The starting design was a 75-residue minibinder modelled against a VRR-NUC domain-containing protein from Enterocloster.

Target sequence: MKIDYKRYSSYEQAVDGVQKQFPGLTRTEAARKLYDAVPLERTLQDRIMKWIKQEYPQAFVWKATAGAYSRCGIPDICCIVDGQFYGFEVKRPFWGKASKVQIKTMEQIRAAGGVAGLVSYPEDVKRMIMEGSKVIR

Starting binder: MTKFEKSLKIQRILLDNAEKEAKGKEKILFNLKVLTKDGKILTVKTTDKDEALKKVLKYNKQGLGGIVDIIFIKN

Predicted starting complex, target first:
Amino acid sequence: MKIDYKRYSSYEQAVDGVQKQFPGLTRTEAARKLYDAVPLERTLQDRIMKWIKQEYPQAFVWKATAGAYSRCGIPDICCIVDGQFYGFEVKRPFWGKASKVQIKTMEQIRAAGGVAGLVSYPEDVKRMIMEGSKVIR
Amino acid sequence: MTKFEKSLKIQRILLDNAEKEAKGKEKILFNLKVLTKDGKILTVKTTDKDEALKKVLKYNKQGLGGIVDIIFIKN
Repeated sequence: MKIDYKRYSSYEQAVDGVQKQFPGLTRTEAARKLYDAVPLERTLQDRIMKWIKQEYPQAFVWKATAGAYSRCGIPDICCIVDGQFYGFEVKRPFWGKASKVQIKTMEQIRAAGGVAGLVSYPEDVKRMIMEGSKVIR
Repeated sequence: MTKFEKSLKIQRILLDNAEKEAKGKEKILFNLKVLTKDGKILTVKTTDKDEALKKVLKYNKQGLGGIVDIIFIKN
């Protein structure tokens, strides 16, 4: 049986949902099952990269090949869509947190007129790109 | 300021942050990618921040390129 982790908006809702789907599990066992079902950050990054390339073939999109970006807070995925700069910091849902340097860097991008934020799924990226594109007449 | 100039400003901020993180103890190799008019991707490497930004502007006339990677090199 698959766990539909994307339907849950919070950790507690997700663990409750897993217990309901697998009633023989303790809460600790359900939490572990949820943790194992959620993809690793790299898999989420790859899915987002594929989605952007498919939906915005005119975009220039790139992703760091090494961990150097995290040292200095550069977003995991950067792209330019119709001249607008987007920085996407990819995090696993429920557990992922931005570091201080990542938060500072996202604020710097926004202050300079770009768009930046935390994402886990292509739907998050879609929302950010649509909000960034409708801005001003 | 044009959209490309704003994007270049943001990229300079990211490079400035990388230099601050190196704290004078490491060199930085900047790697840029540009999608050319004939659909090829050029990759150019430089350790000079200003050179990197100039090359991005030069090749990114159509908005199809940027500085896509950094590598910290121990001194």

The binder's first helix laid Ile10 and Leu14 against a hydrophobic patch formed by target Ile74, Phe85, Ile109 and Ala112. Its third strand ran past target Phe60, Trp62 and Tyr69, while binder Glu21 and Glu26 formed salt bridges with target Arg71. All structures and outcomes here were computed, not measured. Mutated residues always belong to the binder, and the residues they touch to the target.

## Round 1

In Ser7Phe + Ile67Leu + Asp69Tyr, the first two replaced marginal contacts, while Asp69 had made a backbone hydrogen bond to target Tyr69. The predicted verdict was a badly impaired binder. Phe7 packed on Ile80 and Phe85, but the new tyrosine only grazed Trp62, and losing that hydrogen bond may have contributed.

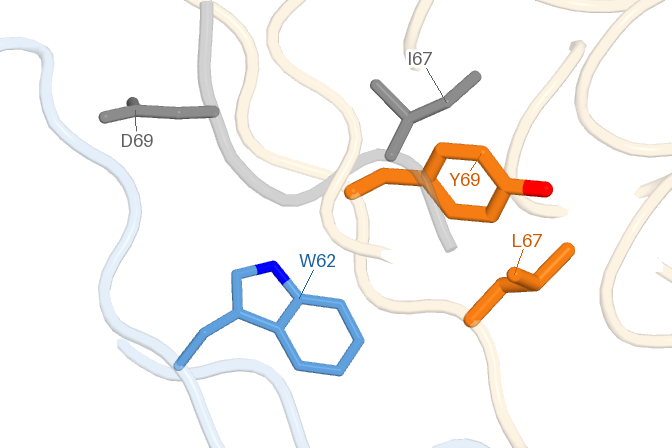
Asp69Tyr and Ile67Leu near target Trp62, the old binder overlaid on the new pose, with old side chains gray, new ones orange and target residues blue. Only one of the repeated predictions is pictured each time, with dashes for its possible hydrogen bonds; the text counts only contacts that most of the models share.

## Round 2

Ile13Gln + Leu64Glu + Phe72Tyr changed residues that had rested on Gln108, brushed Phe60, and packed against Ala68 and Arg71, respectively. The modelled grip was far looser. No reliable pose emerged, so added polarity is only a possible cause.

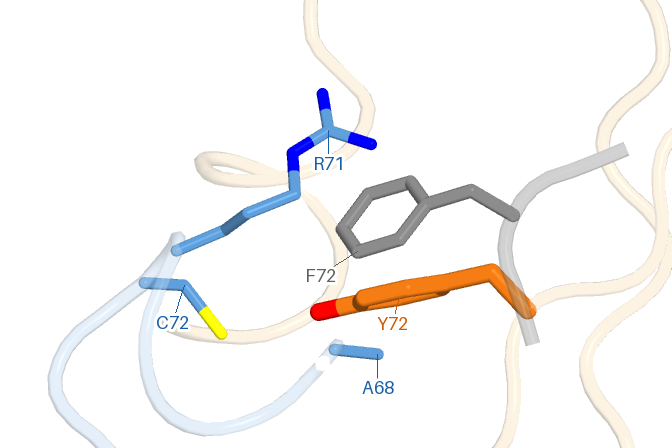
Phe72Tyr overlaid on the earlier pose, beside target Ala68, Arg71 and Cys72.

## Round 3

Lys3Arg + Asp69Glu + Ile70Thr altered hydrogen-bonding partners of Asp82 and target Tyr69, and an isoleucine lying on Tyr69 and Ile74. This variant was predicted to bind more weakly than the current lead. Arg3 reached the Ser133 backbone, but Glu69 lost its hydrogen bond and Thr70 left Ile74, losses that probably outweighed the gains.

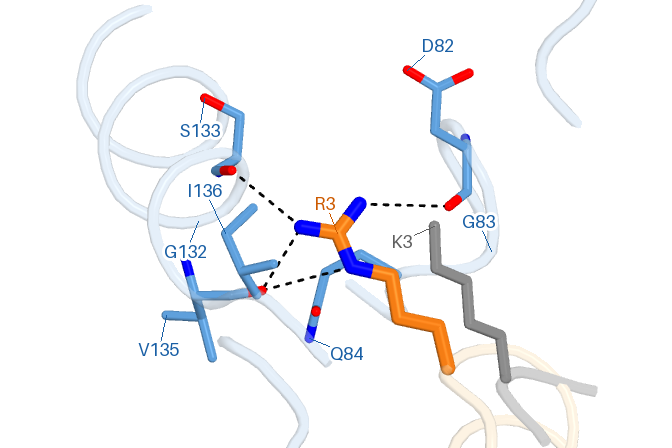
Lys3Arg near target Asp82, Gly83, Gln84 and Ser133.

## Round 4

Ile10Val + Leu64Ala + Gly66Asn shortened the side chain lying on Phe85, Ile109 and Ala112 and changed two residues skimming Phe60. The complex was computed to be much less stable, with no dependable pose. Valine may have underfilled the patch, though nothing isolated it.

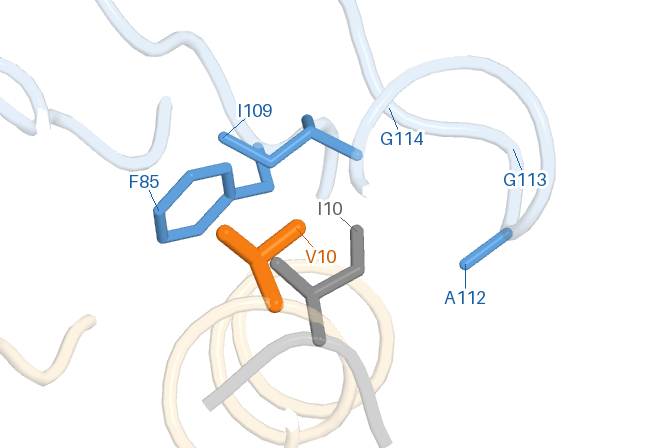
Ile10Val overlaid on the earlier pose, facing target Phe85, Ile109 and Ala112.

## Round 5

Leu35Ala + Ile67Leu involved residues that had barely reached Phe60 and Trp62, respectively. The prediction was an essentially equivalent binder, and the lead stood. Leu67 spread across Phe60, Trp62, Cys78, Ile80 and Phe85, yet the extra packing brought no clear benefit.

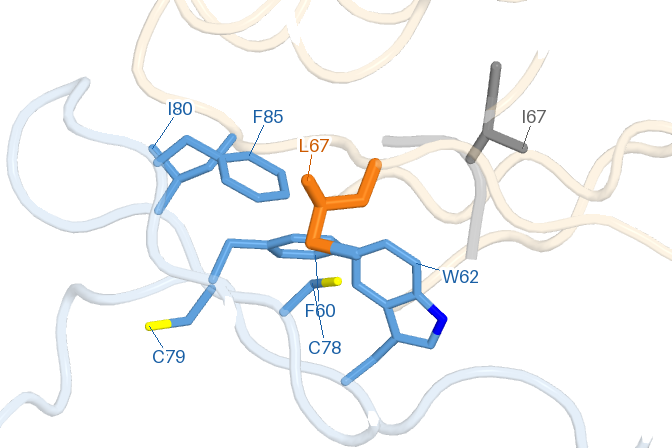
Ile67Leu among target Phe60, Trp62, Cys78, Ile80 and Phe85.

## Round 6

Ile10Phe + Ile67Leu + Phe72Gly enlarged the residue on Phe85, repeated the swap near Trp62 and removed the ring against Ala68 and Arg71. The predicted grip was much looser, and the pose uncertain. Since Leu67 had been tolerated, crowding at position 10 or the missing ring seemed likelier causes.

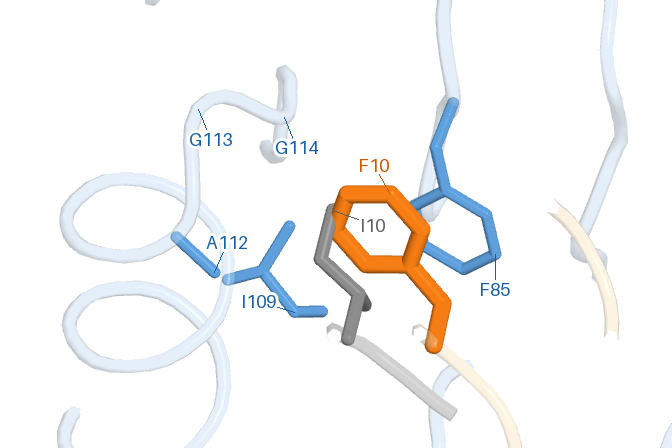
Ile10Phe beside target Phe85, Ile109 and Ala112.

## Round 7

Leu14Arg + Leu64Phe + Asp69Glu replaced the leucine on Ile74 and Ile109, a peripheral loop residue, and the aspartate bonded to target Tyr69. Binding was predicted to be far weaker. The binder could not be placed with confidence, plausibly because arginine brought charge into a hydrophobic patch.

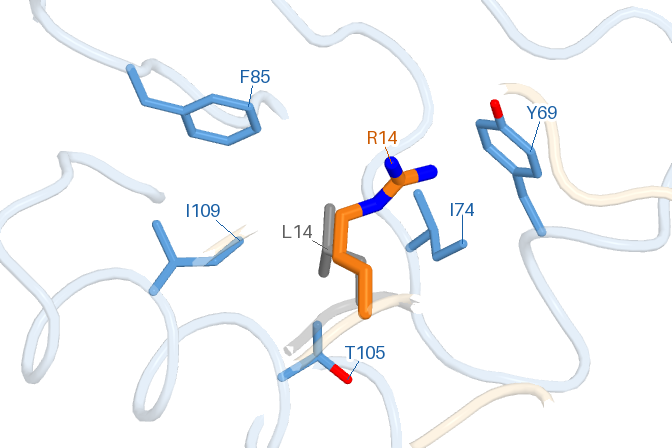
Leu14Arg overlaid on the earlier pose, near target Ile74, Phe85 and Ile109.

## Round 8

Lys33Trp + Ile70Arg changed a lysine grazing Phe60 and the isoleucine on target Tyr69 and Ile74. The modelled complex was much less stable. Trp33 added little, Arg70 lost Ile74, and binder Phe72 came off Arg71. As with threonine, a polar residue seemed a poor substitute at position 70.

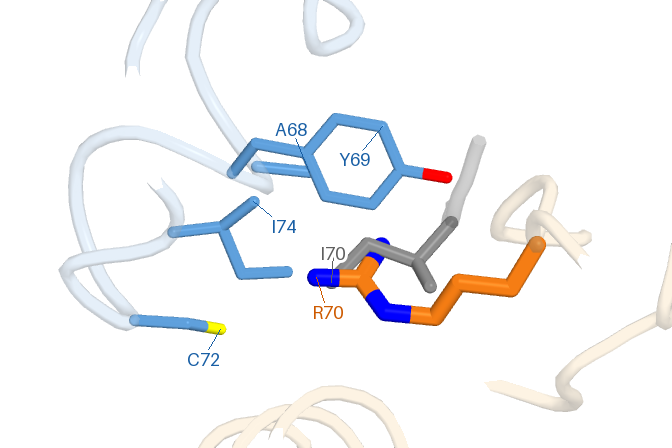
Ile70Arg beside target Tyr69 and Ile74.

## Round 9

Ile10Thr + Leu14Lys + Glu21His replaced both hydrophobic residues flanking Ile109 and a salt-bridge partner of Arg71. The computed verdict was a severely impaired binder, without a credible pose. Burying a hydroxyl and a charge against nonpolar side chains was probably costly.

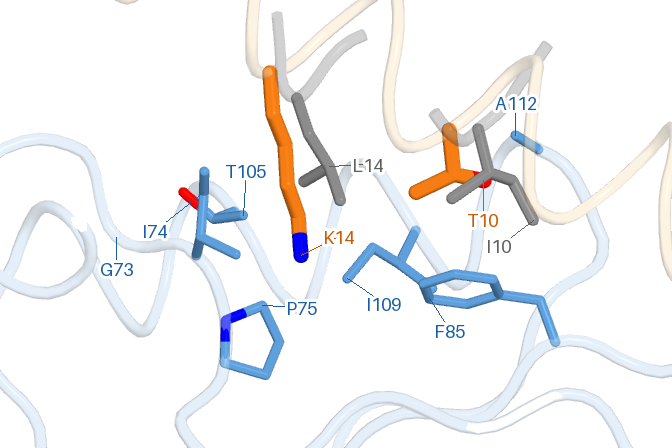
Ile10Thr and Leu14Lys overlaid on the earlier pose, against target Ile74, Phe85 and Ile109.

## Round 10

Leu64Asn + Val68Leu changed a loop residue near Phe60 and a valine that had packed on Phe60 and Trp62 and made a backbone hydrogen bond to target Tyr69. The predicted grip was looser. Leu68 kept only Trp62, perhaps because losing the beta branch suited the strand less well.

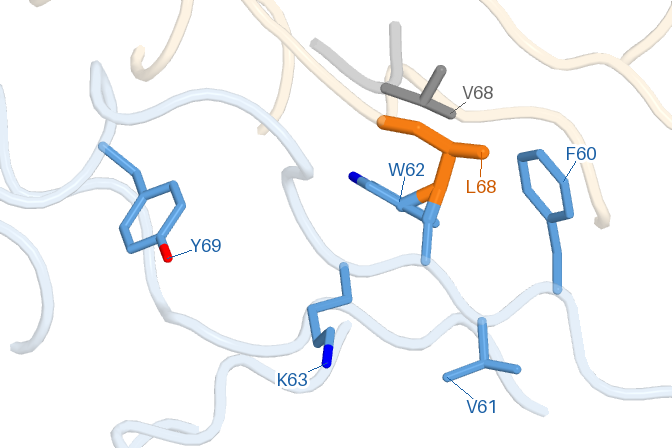
Val68Leu near target Phe60, Trp62 and Tyr69.

## Round 11

Gly65Lys + Ile67Phe enlarged two residues that had only skimmed the target, near Phe60 and Trp62. The variant was predicted to bind more strongly and became the current lead. Lys65 hydrogen-bonded to the backbone of Pro57, Gln58 and Ala59, while Phe67 packed on Phe60 and Trp62. Lysine suits exposed carbonyls and phenylalanine suits aromatic neighbours, so either could have helped.

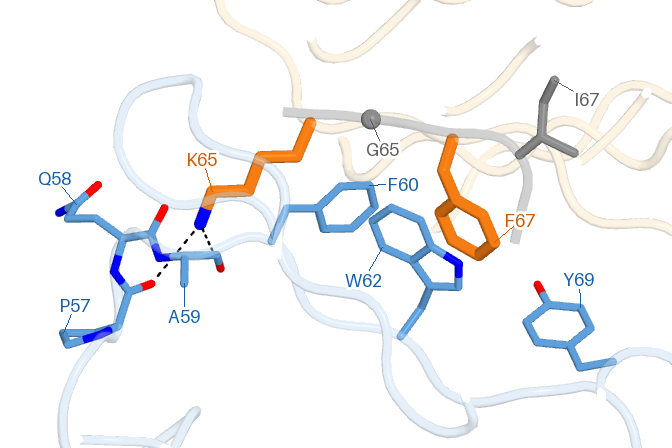
Gly65Lys and Ile67Phe beside target Pro57, Gln58, Ala59, Phe60 and Trp62.

## Round 12

Ser7Thr + Gly66Glu + Phe72Gln altered residues lying on Ile80, near Phe60, and against Ala68 and Arg71. The complex was predicted to be less stable. The pose shifted, and Thr7 and Gln72 found hydrogen bonds to the target backbone, but Glu66 made no lasting contact. The new bonds apparently did not repay losses that included the ring and binder Lys65's bond to Ala59.

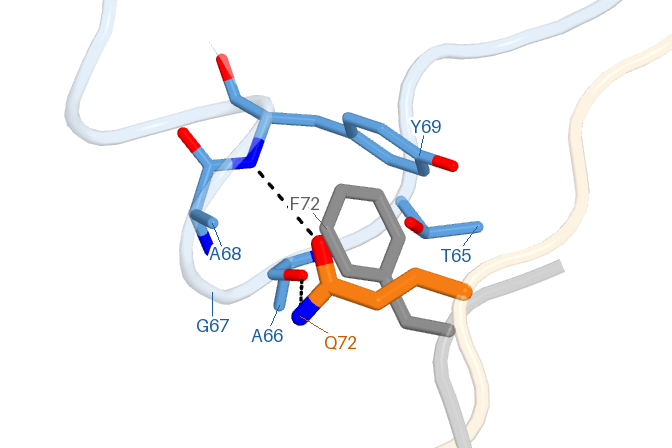
Phe72Gln near target Gly67, Ala68 and Tyr69, with the old binder overlaid on the new pose.

## Round 13

Lys9Leu + Ala18Gly changed a lysine brushing Ala112 and an alanine packed on Cys72. The prediction was an impaired binder. Gly18 hardly reached Cys72, and binder Glu21 lost its salt bridge to Arg71. Glycine may also have loosened the helix.

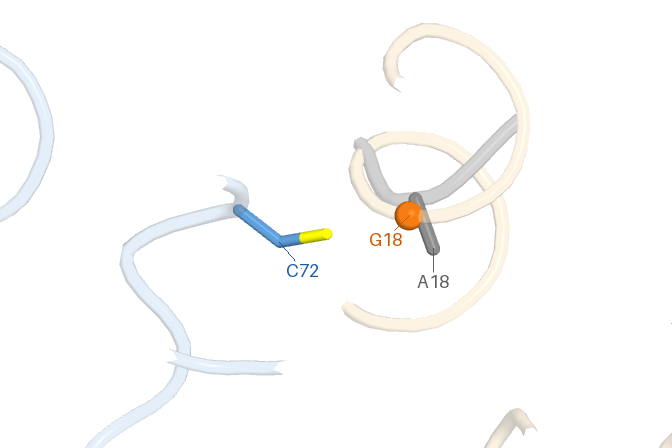
Ala18Gly opposite target Cys72.

## Round 14

Lys3Asn + Lys6Ala + Leu14Glu replaced residues touching Gly83, hydrogen-bonding to Gly113, and packing on Ile74 and Ile109. The modelled grip was far looser. Ala6 lost the hydrogen bond, and Glu14 kept only Ile74. Charge of either sign appeared to suit position 14 poorly.

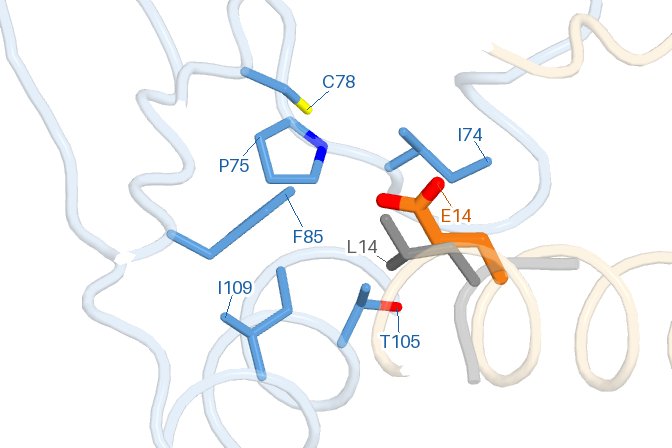
Leu14Glu near target Ile74, Phe85 and Ile109.

## Round 15

Gln11Met + Leu14Val + Val68Thr changed a glutamine grazing Ile80 and Phe85, the leucine on Ile74 and Ile109, and a valine that by then had no stable contact. Predicted binding was stronger, making this the current lead. The pose shifted: Met11 packed on Trp62, Cys78 and Phe85, Val14 added Thr105, and Thr68 paired backbone to backbone with Val61 and Lys63. Better hydrophobic filling and strand pairing probably both mattered, though no mutation was isolated.

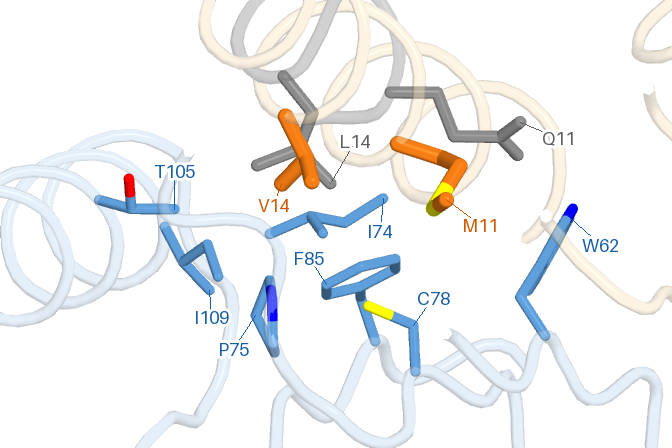
Leu14Val and Gln11Met against target Trp62, Ile74, Cys78, Phe85, Thr105 and Ile109.

## Round 16

Ser7Arg + Leu15Met + Thr68Ile replaced a serine bonded to the Gly83 and Phe85 backbone, a leucine brushing Ile74, and the strand-pairing threonine. The computed complex was much less stable. Ile68 kept the pairing and Met15 had no steady partner. Arg7 found new hydrogen bonds but lost the one to Phe85, and may have been too bulky there.

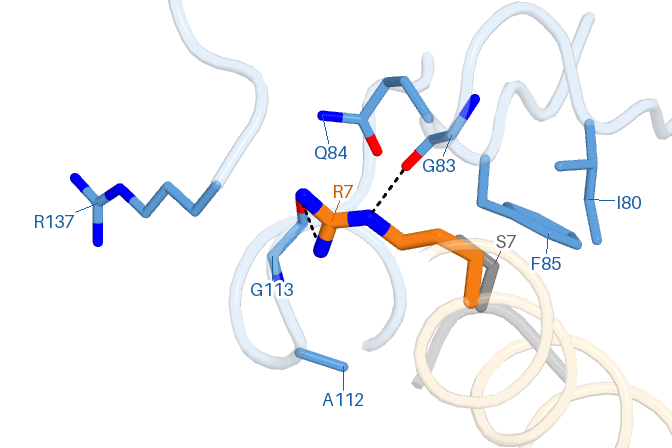
Ser7Arg among target Ile80, Gly83, Gln84, Phe85 and Gly113.

## Round 17

Ile10Trp + Val14Met + Ala18Val enlarged three helix residues covering Phe85, Ile109 and Ile74. The predicted verdict was a strongly impaired binder. Trp10 left Phe85, Met14 left Thr105 and Ile109, and binder Asn17 lost its hydrogen bond to Gln108. The added bulk likely unseated the helix.

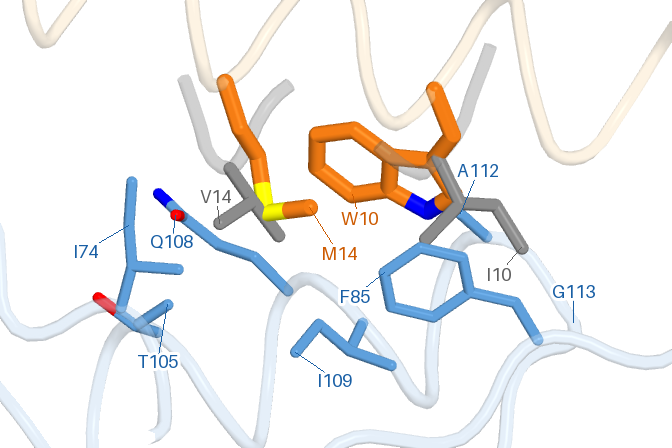
Ile10Trp and Val14Met near target Ile74, Phe85, Gln108 and Ile109.

## Round 18

Ala22Glu + Val56Leu changed an alanine skimming Cys72 and a second-helix valine packed on Phe60 and Trp62. The grip was predicted to be far looser. Leu56 kept both partners, while binder Leu8 lost Ile80 and Phe67 lost target Lys63. These modest changes hardly explained so large a drop.

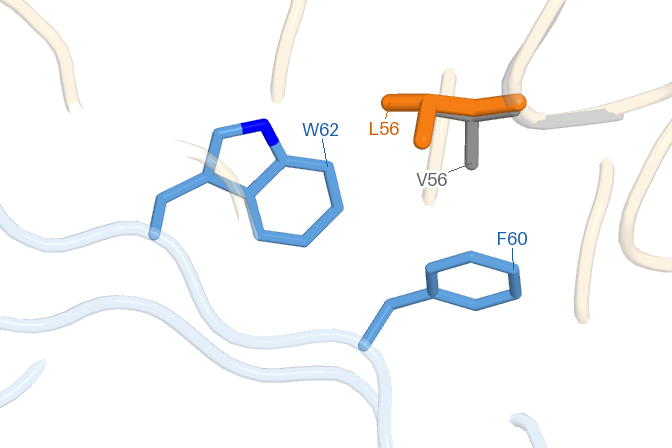
Val56Leu against target Phe60 and Trp62.

## Round 19

Asn60Gln + Thr68Val + Phe72Leu altered a contact with target Phe60, the strand-pairing threonine, and a ring lying on Tyr69, Cys72 and Ile74. The variant was predicted to bind about as strongly as the current lead, which was retained. Val68 preserved the pairing, suggesting the hydroxyl was dispensable, and Leu72 packed on Ala68 and Cys72.

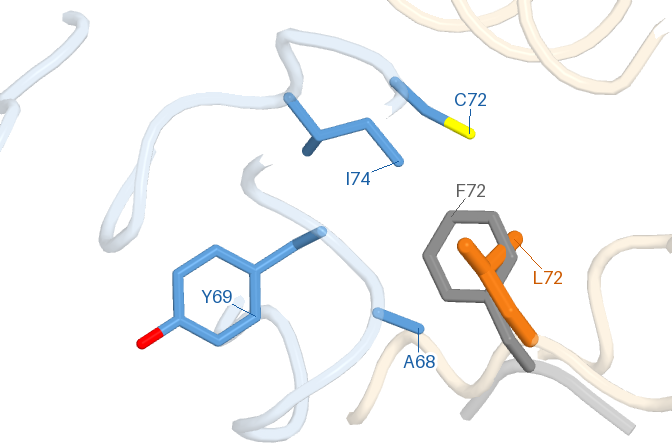
Phe72Leu near target Ala68, Tyr69, Cys72 and Ile74.

## The resulting design

The best design was that of round 15, carrying Gln11Met + Leu14Val + Gly65Lys + Ile67Phe + Val68Thr. It was predicted to bind far better than the start, with a confidently modelled interface.

Final binder: MTKFEKSLKIMRIVLDNAEKEAKGKEKILFNLKVLTKDGKILTVKTTDKDEALKKVLKYNKQGLKGFTDIIFIKN

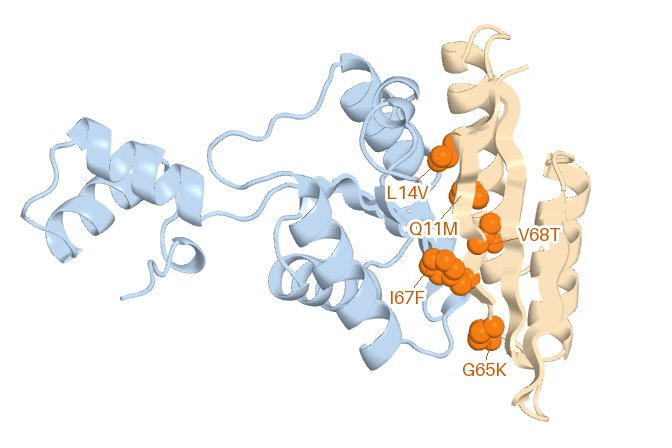
The whole final complex, with the target pale blue, the binder pale orange and side chains differing from the start as orange spheres.

Although mutations always came in groups, the predictions favored a closely fitted hydrophobic helix face: binder Ile10, Met11 and Val14 over target Trp62, Ile74, Cys78, Phe85 and Ile109. Small residues at binder positions 7 and 18 flanked it, with Ser7 and Asn17 supplying hydrogen bonds.

They also favored a binder strand, residues 66 to 70, paired with the backbone of target Val61 and Lys63. That meant threonine or valine at 68, isoleucine at 70 and phenylalanine or leucine at 72. Binder Lys65 lay on target Gln58 to Phe60, and binder Phe67 ended up against target Met49 and Lys53.

The predictions went against variants with charge at binder positions 14 or 70, extra bulk at 7, any tested replacement of Ile10, or glycine or a polar side chain at 72.